The target was a bacterial protein of the pyridoxamine 5'-phosphate oxidase family.

Target sequence: MRRVDAAHARVDQAAVSAAAHDFDIDEFLVKPLFAHLATASADGPRESPVWFLWEGGELWLIGNHEDSFPKRLRADPRCAVGIVDLDLGKGTLRHVGIRGVASIEPLDEERLYRLLKRYLGADKTEWNAEFRSVVIDGLDLMVRIRPESIVARDQSYFSNVSPRRLTP

Starting binder sequence: SMSEAEIRDVVSELKEAMERGGGQNEEMKQLAKLIAHGDMEEIARLIAEQLSPEQIQYVIFLLQAMFGDSNPKAKELISLLEEYQ

Structure prediction before any mutation:
């Protein structure tokens, strides 16, 4: 039997891998998805949709010092992040859960560009003037999240879901 | 500032972009125009006229990712959109 048939060995390792990582998280986390940031507050946990950059095994967020989630992270740096890739037409359902510790960092223009190009495209000349004036000019910090644990689950259903049933 | 007709056109472009899929880039351009130049009450009304509740929730998520919660115009628009939900 060829060792290329590692599927039988992977059944045992898949049970172990299902407890941690079902897929390559570095390939997953380059997608321009929403990150759902959970932070502590006096009234309990809060959730914030954010953009992110996965770089050097860490998450980087952008923000403004007057935003509430950076203020919450200064008070309690413990956080969790959920990132979901869902495509009902293809039956894709994958998610990454990260628990970690955050720190507020100075805005780094090169890292900001690497983050924004994932969402806006790499060609800055295609970024409209309004986005620059109302979004980019309002940014003054980054948040660095150092992971303490990462779970990656592939819960995809390989069903033949009709595209007509997936109306926007 | 933008007229009602101009706002309606941008909202129509936003809806079409969301229905095409493929990323957030075009939606962000249209929302940035609305925030920069439009009246938030007219924007919210016209969004509520054209977009489904699910599409409105996506717009709210995108505004939060773009602006956080400290931008006064985006905060006002999100609050208005939530009232239509």
């Amino acid at each position: 039997m060829r060792r290329v048939d590692a599927a039988h060995a992977r059944v045992d390792q898949a049970a172990v891998s299902a407890a941690a990582h079902d897929f390559d998280i570095d390939e997953f986390l380059v997608k321009p998805l929403f990150a759902h940031l959970a932070t502590a507050s006096a009234d309990g946990p809060r959730e914030s949709p954010v953009w992110f950059l996965w770089e050097g095994g860490e998450l980087w967020l952008i923000g403004n010092h007057e935003d509430s989630f950076p203020k919450r992270l200064r008070a309690d740096p413990r956080c969790a992040v959920g990132i979901v890739d869902l495509d009902l037409g293809k039956g894709t359902l994958r998610h990454v859960g990260i628990r970690g510790v955050a720190s507020i960092e100075p805005l780094d223009e090169e890292r900001l560009y690497r983050l924004l190009k994932r969402y806006l495209g790499a060609d800055k000349t295609e970024w409209n003037a309004e986005f620059r004036s109302v979004v980019i000019d309002g940014l003054d910090l980054m948040v660095r999240i150092r992971p303490e644990s990462i779970v990656a689950r592939d819960q995809s259903y390989f069903s033949n879901v009709s595209p007509r049933r997936l109306t926007p | 500032s933008m007229s009602e007709a101009e706002i309606r056109d941008v909202v129509s472009e936003l809806k079409e972009a969301m229905e095409r899929g493929g990323g957030q880039n075009e939606e962000m351009k249209q929302l940035a125009k609305l925030i920069a130049h439009g009246d938030m009450e007219e924007i919210a009304r016209l969004i509520a006229e054209q977009l489904s509740p699910e599409q409105i929730q996506y717009v709210i998520f995108l505004l939060q990712a773009m602006f956080g919660d400290s931008n006064p115009k985006a905060k006002e628009l999100i609050s208005l959109l939530e009232e239509y939900q």

None of these binders was made or assayed, and every structure and binding effect described is a prediction.

The first variant, H37K, replaced the binder's His37, which lay against target Glu130 and hydrogen-bonded to it. Computed binding went down sharply, and the model could not place the variant reliably. Lysine might seem a natural partner for glutamate, but a flexible chain may be a poor substitute for a compact ring here.

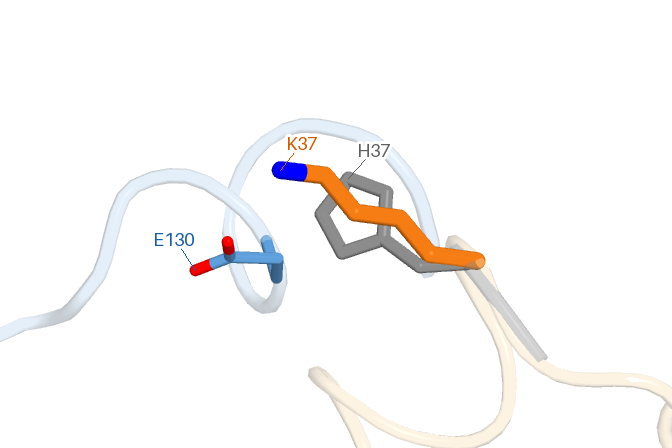
H37K beside target Glu130, with the variant overlaid on the earlier design's pose, the old side chain gray, the new one orange and the target's residues blue. Here and below, any dashes link polar atoms that lie close in one sampled model; the text counts only contacts that most of the models share.

F61E put an acid in place of Phe61, which rested on target Phe34 and Pro49 from the binder's fourth helix. The swap was predicted to be neutral, and the baseline stayed unchanged. Glu61 touched the same residues, suggesting that its short hydrocarbon stem could serve in place of a ring.

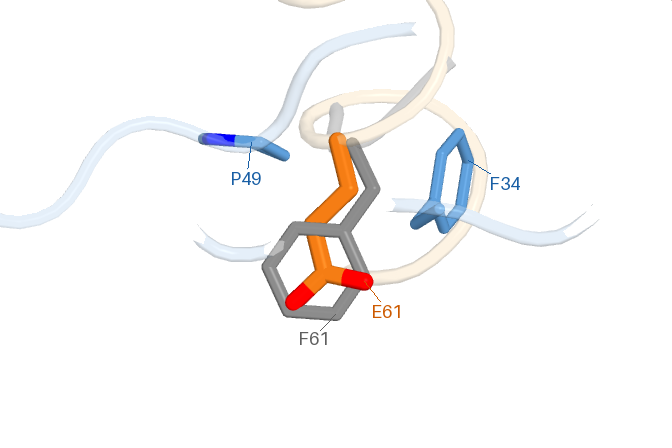
F61E with target Phe34 and Pro49.

D69S shortened the binder's loop residue Asp69, which hydrogen-bonded to target Ser68 and, through its backbone, to target Asp67, despite their like charges. The variant was much less likely to bind, by the model, and had no trustworthy pose. Aspartate's bonding to Ser68 probably mattered more than any repulsion.

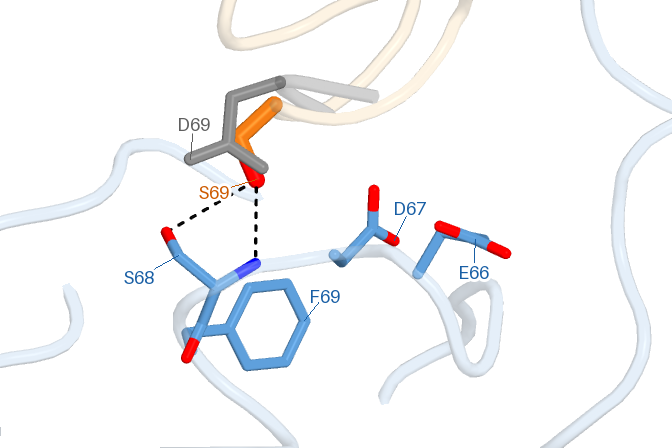
D69S near target Glu66, Asp67, Ser68 and Phe69.

F67I changed the binder's Phe67, whose ring covered target Val134 and Val135. This was predicted to diminish binding. Ile67 still met Val134 but no longer Val135, so the shorter, branched side chain apparently could not span the hydrophobic patch.

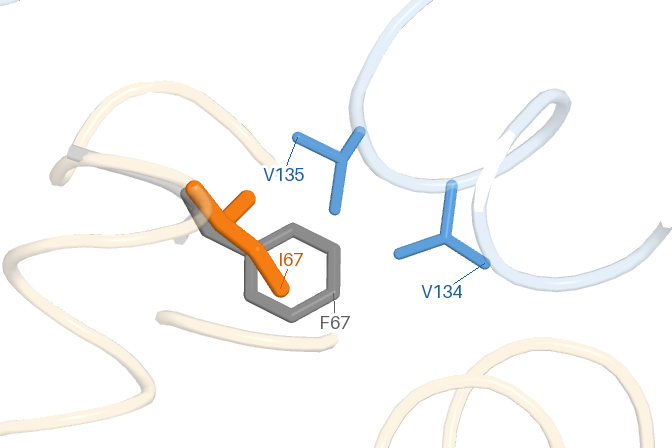
F67I with target Val134 and Val135.

Y58L removed the ring of binder Tyr58, which leaned on target Phe34. The variant was expected to be a weaker binder. Leu58 made no lasting contact with the target, and binder Gln24 lost its hydrogen bond to target Trp51. Leucine may have lacked the reach to cover Phe34.

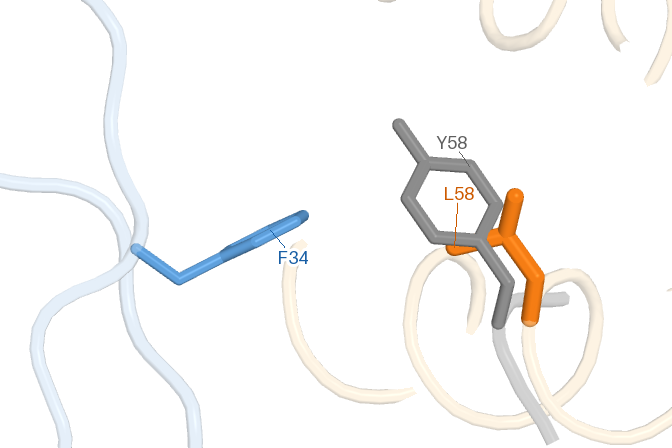
Y58L with target Phe34.

A36L enlarged Ala36, which sat against target Glu130 in the binder's second helix. The swap was predicted to be strongly deleterious. Leu36 touched both Glu130 and Val134, but binder His37 stopped nestling against Glu130. The extra bulk likely crowded a spot where the helices needed to approach closely.

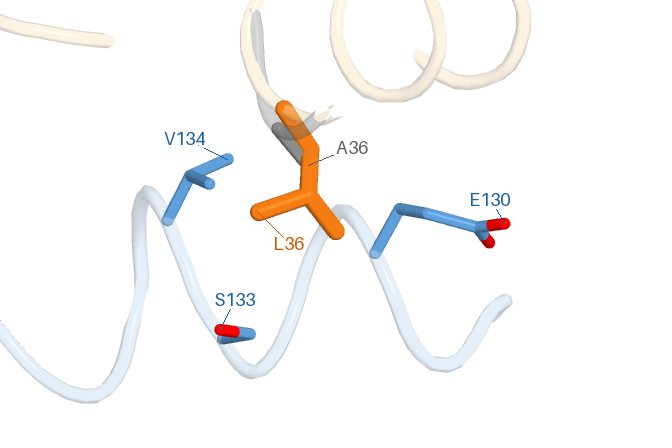
A36L with target Glu130, Ser133 and Val134.

N25W replaced binder Asn25, which touched target Leu120 and hydrogen-bonded to its backbone. Computed binding fell steeply. Trp25 reached Leu120, Trp127 and Phe131 but gave up that hydrogen bond. The bonds from binder Gln24 to target Trp51 and from binder Lys29 to the Glu126 backbone also disappeared, while binder Met28 shifted from Leu120 toward Phe34. The large ring seemed to have made its contacts at its neighbors' expense.

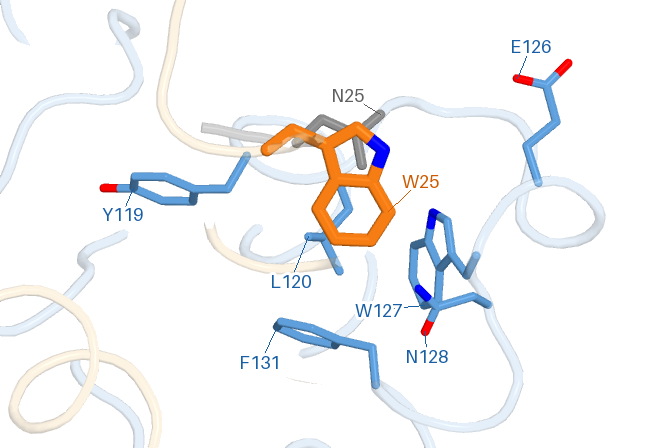
N25W among target Tyr119, Leu120, Glu126, Trp127, Asn128 and Phe131.

G68R added a long side chain to the binder's loop at Gly68, which only grazed target Asp67. The variant was expected to be a far weaker binder. Arg68 formed a salt bridge with Asp67 and met target Gly63 and Phe69. Across the interface, however, binder Met28 lost Leu120 and Phe131, and Gln24 lost its bond to Trp51. Making room for arginine may have tilted the binder.

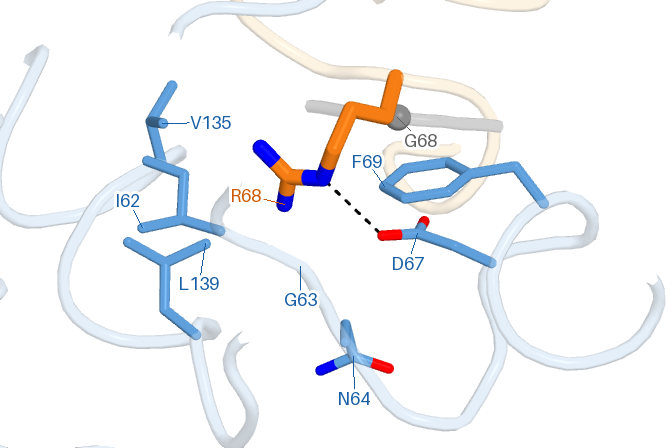
G68R near target Gly63, Asn64, Asp67 and Phe69.

K29M took the charge off binder Lys29, which hydrogen-bonded to the target's Glu126 backbone, lay against Asn128 and bonded to it through its own backbone. The swap was predicted to boost binding and entered the baseline. Met29 lacked those bonds but lay against Asn128 and Phe131, plausibly a better setting for a nonpolar chain. Nearby, binder Asn25 moved its hydrogen bond from the Leu120 backbone to that of Tyr119, Met28 gained Phe34 and Ala65 gained Pro49. Gln24 again lost its bond to Trp51, which was evidently dispensable here.

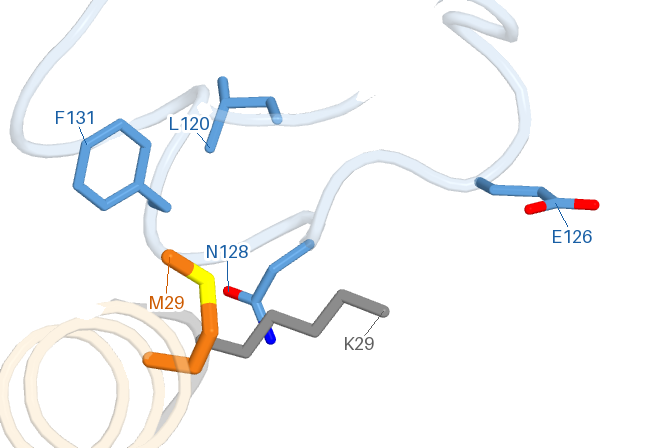
K29M with target Leu120, Glu126, Asn128 and Phe131.

I35K introduced a charge at binder Ile35, which rested on target Val134. The variant was far less likely to bind than the K29M baseline, by the model, and no dependable pose emerged. Burying a lysine against valine would be costly, which probably explains the drop.

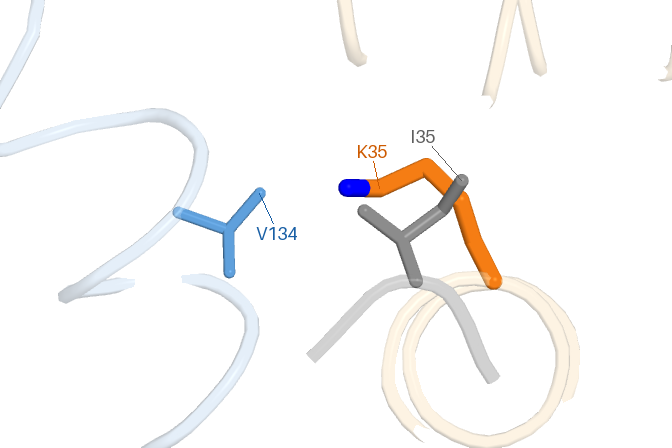
I35K with target Val134.

K33E and Y58F came together. Binder Lys33 lay against target Glu130, while Tyr58 had no persistent target contact in this baseline. The pair was predicted to be highly deleterious. Neither new residue held a contact, and binder Ile35 lost Val134, although Leu62 gained Phe34 and Gln64 gained Pro49. Repulsion between Glu33 and Glu130 was a plausible cause, but neither swap was tried alone.

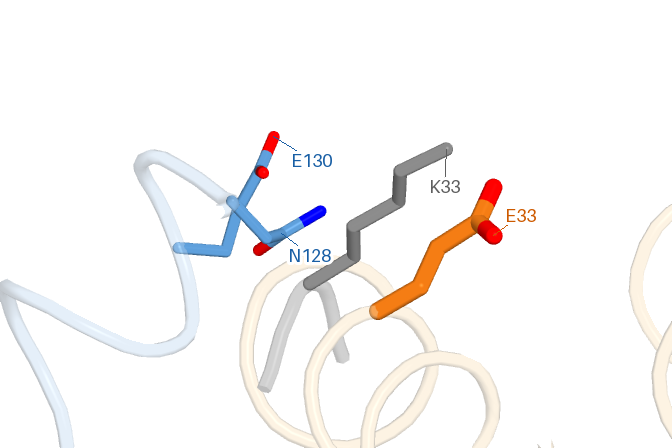
K33E near target Asn128 and Glu130.

M29Q was paired with I43V. Binder Met29 touched target Asn128 and Phe131, whereas Ile43, in the third helix, had no stable contact with the target. Computed binding went down a long way. Gln29 hydrogen-bonded extensively with Asn128 but left Phe131, and the contacts that Asn25, Met28 and Ala65 had gained with K29M reverted. This fitted a preference for a nonpolar residue at position 29, though Val43, also off the interface, could have weakened the binder's own packing.

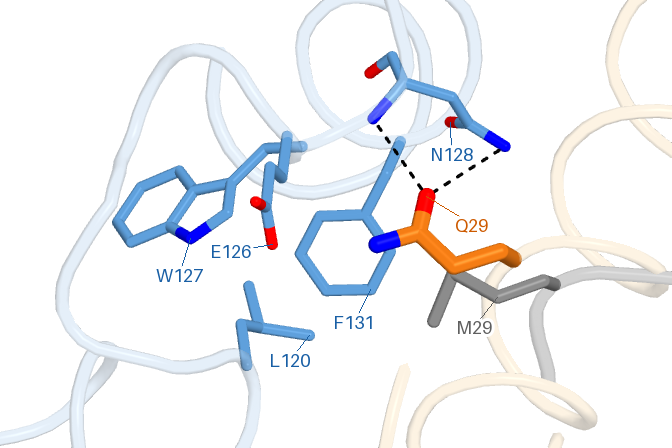
M29Q with target Leu120, Glu126, Trp127, Asn128 and Phe131.

Q24W and D69Q altered separate binder loops. Gln24 touched target Phe34, and Asp69 hydrogen-bonded to target Asp67 and Ser68. Together they were predicted to diminish binding greatly, and the model found no convincing pose. Removing Asp69 had already been costly in D69S, but the bulk of Trp24 might have contributed too.

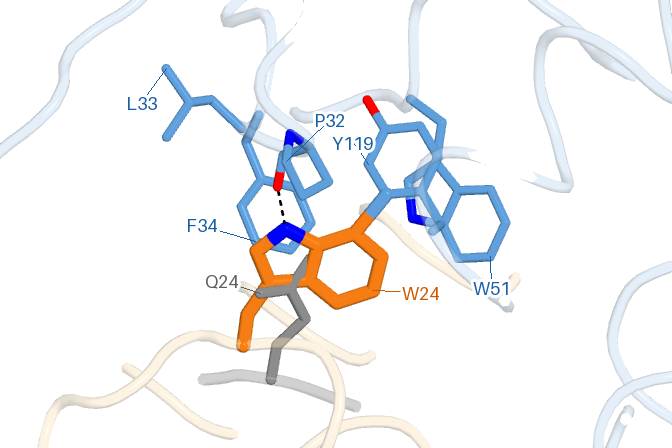
Q24W near target Pro32, Leu33, Phe34, Trp51 and Tyr119.

N25K was combined with a return to F61E. Binder Asn25 hydrogen-bonded to the target's Tyr119 backbone, and Phe61 now touched target Phe34, His36 and Pro49. The variant was expected to be a stronger binder, and both swaps joined K29M in the baseline. Lys25 formed a salt bridge with Glu126, lay along Leu120 and hydrogen-bonded to its backbone, while Glu61 kept Phe34 and Pro49. Binder Gln24 regained Trp51, touched Tyr119 and bonded to the Pro32 backbone, though Met28 lost Phe34 and Ala65 lost Pro49. The earlier neutral result for F61E hinted that the lysine was responsible, but N25K was never tried by itself.

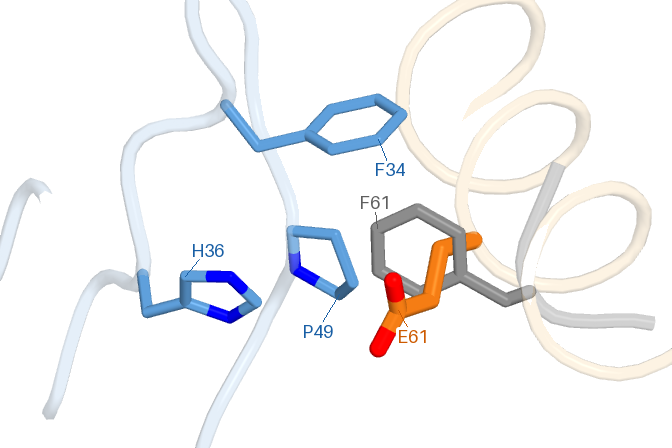
F61E, in the variant that also carried N25K, with target Phe34, His36 and Pro49.

M28A trimmed binder Met28, which was surrounded by target Trp51, Tyr119, Leu120 and Phe131. The swap was predicted to be beneficial and was kept. Ala28 touched only Trp51, while the backbones of binder Lys25 and target Tyr119 formed a hydrogen bond. The smaller residue may have let the helix settle closer, since the lost side-chain contacts alone would not explain a gain.

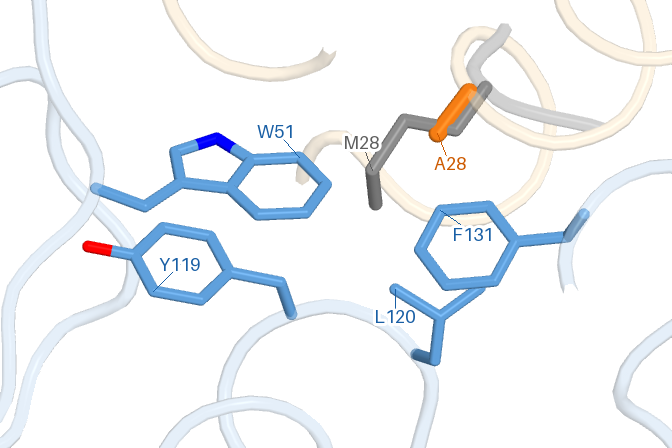
M28A with target Trp51, Tyr119, Leu120 and Phe131.

The best design thus carried N25K, M28A, K29M and F61E. It had a confidently modelled interface and was expected to be a much stronger binder than the starting design.

Final binder sequence: SMSEAEIRDVVSELKEAMERGGGQKEEAMQLAKLIAHGDMEEIARLIAEQLSPEQIQYVIELLQAMFGDSNPKAKELISLLEEYQ

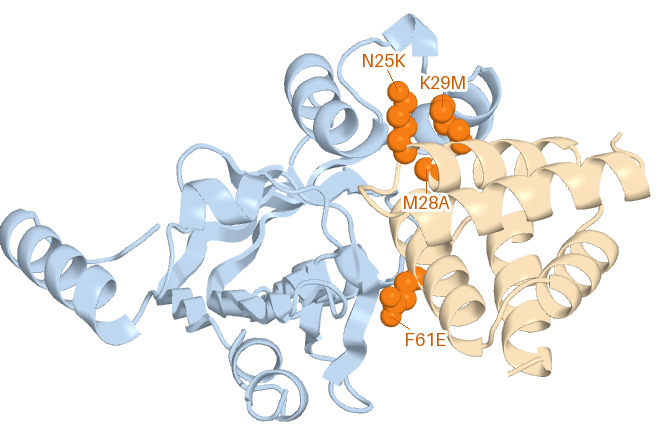
The whole final complex, with the target pale blue, the binder pale orange and the side chains that differ from the start as orange spheres.

The predictions favored a binder that covered the target's hydrophobic surface without crowding it. On the binder's fourth helix, Tyr58, Leu62, Ala65 and Met66 together covered target Phe34, Trp51 and their neighbors, and Phe67 spanned Val134 and Val135. Rings were preferred to shorter aliphatic chains at 58 and 67, whereas 61 tolerated glutamate. On the second helix, the model favored alanine at 28 and 36 and nonpolar side chains at 29, near target Asn128 and Phe131, and at 35, against Val134.

The favored polar contacts were binder His37 with target Glu130, binder Asp69 with target Ser68 and, with less direct evidence, binder Lys25 with target Glu126. The predictions argued against tryptophan at 25, leucine at 36, arginine at 68, lysine at 35 or 37, the loss of Asp69 and, more tentatively, an acid at 33. Added contacts or a new salt bridge did not raise computed binding when they came at the cost of the surrounding fit.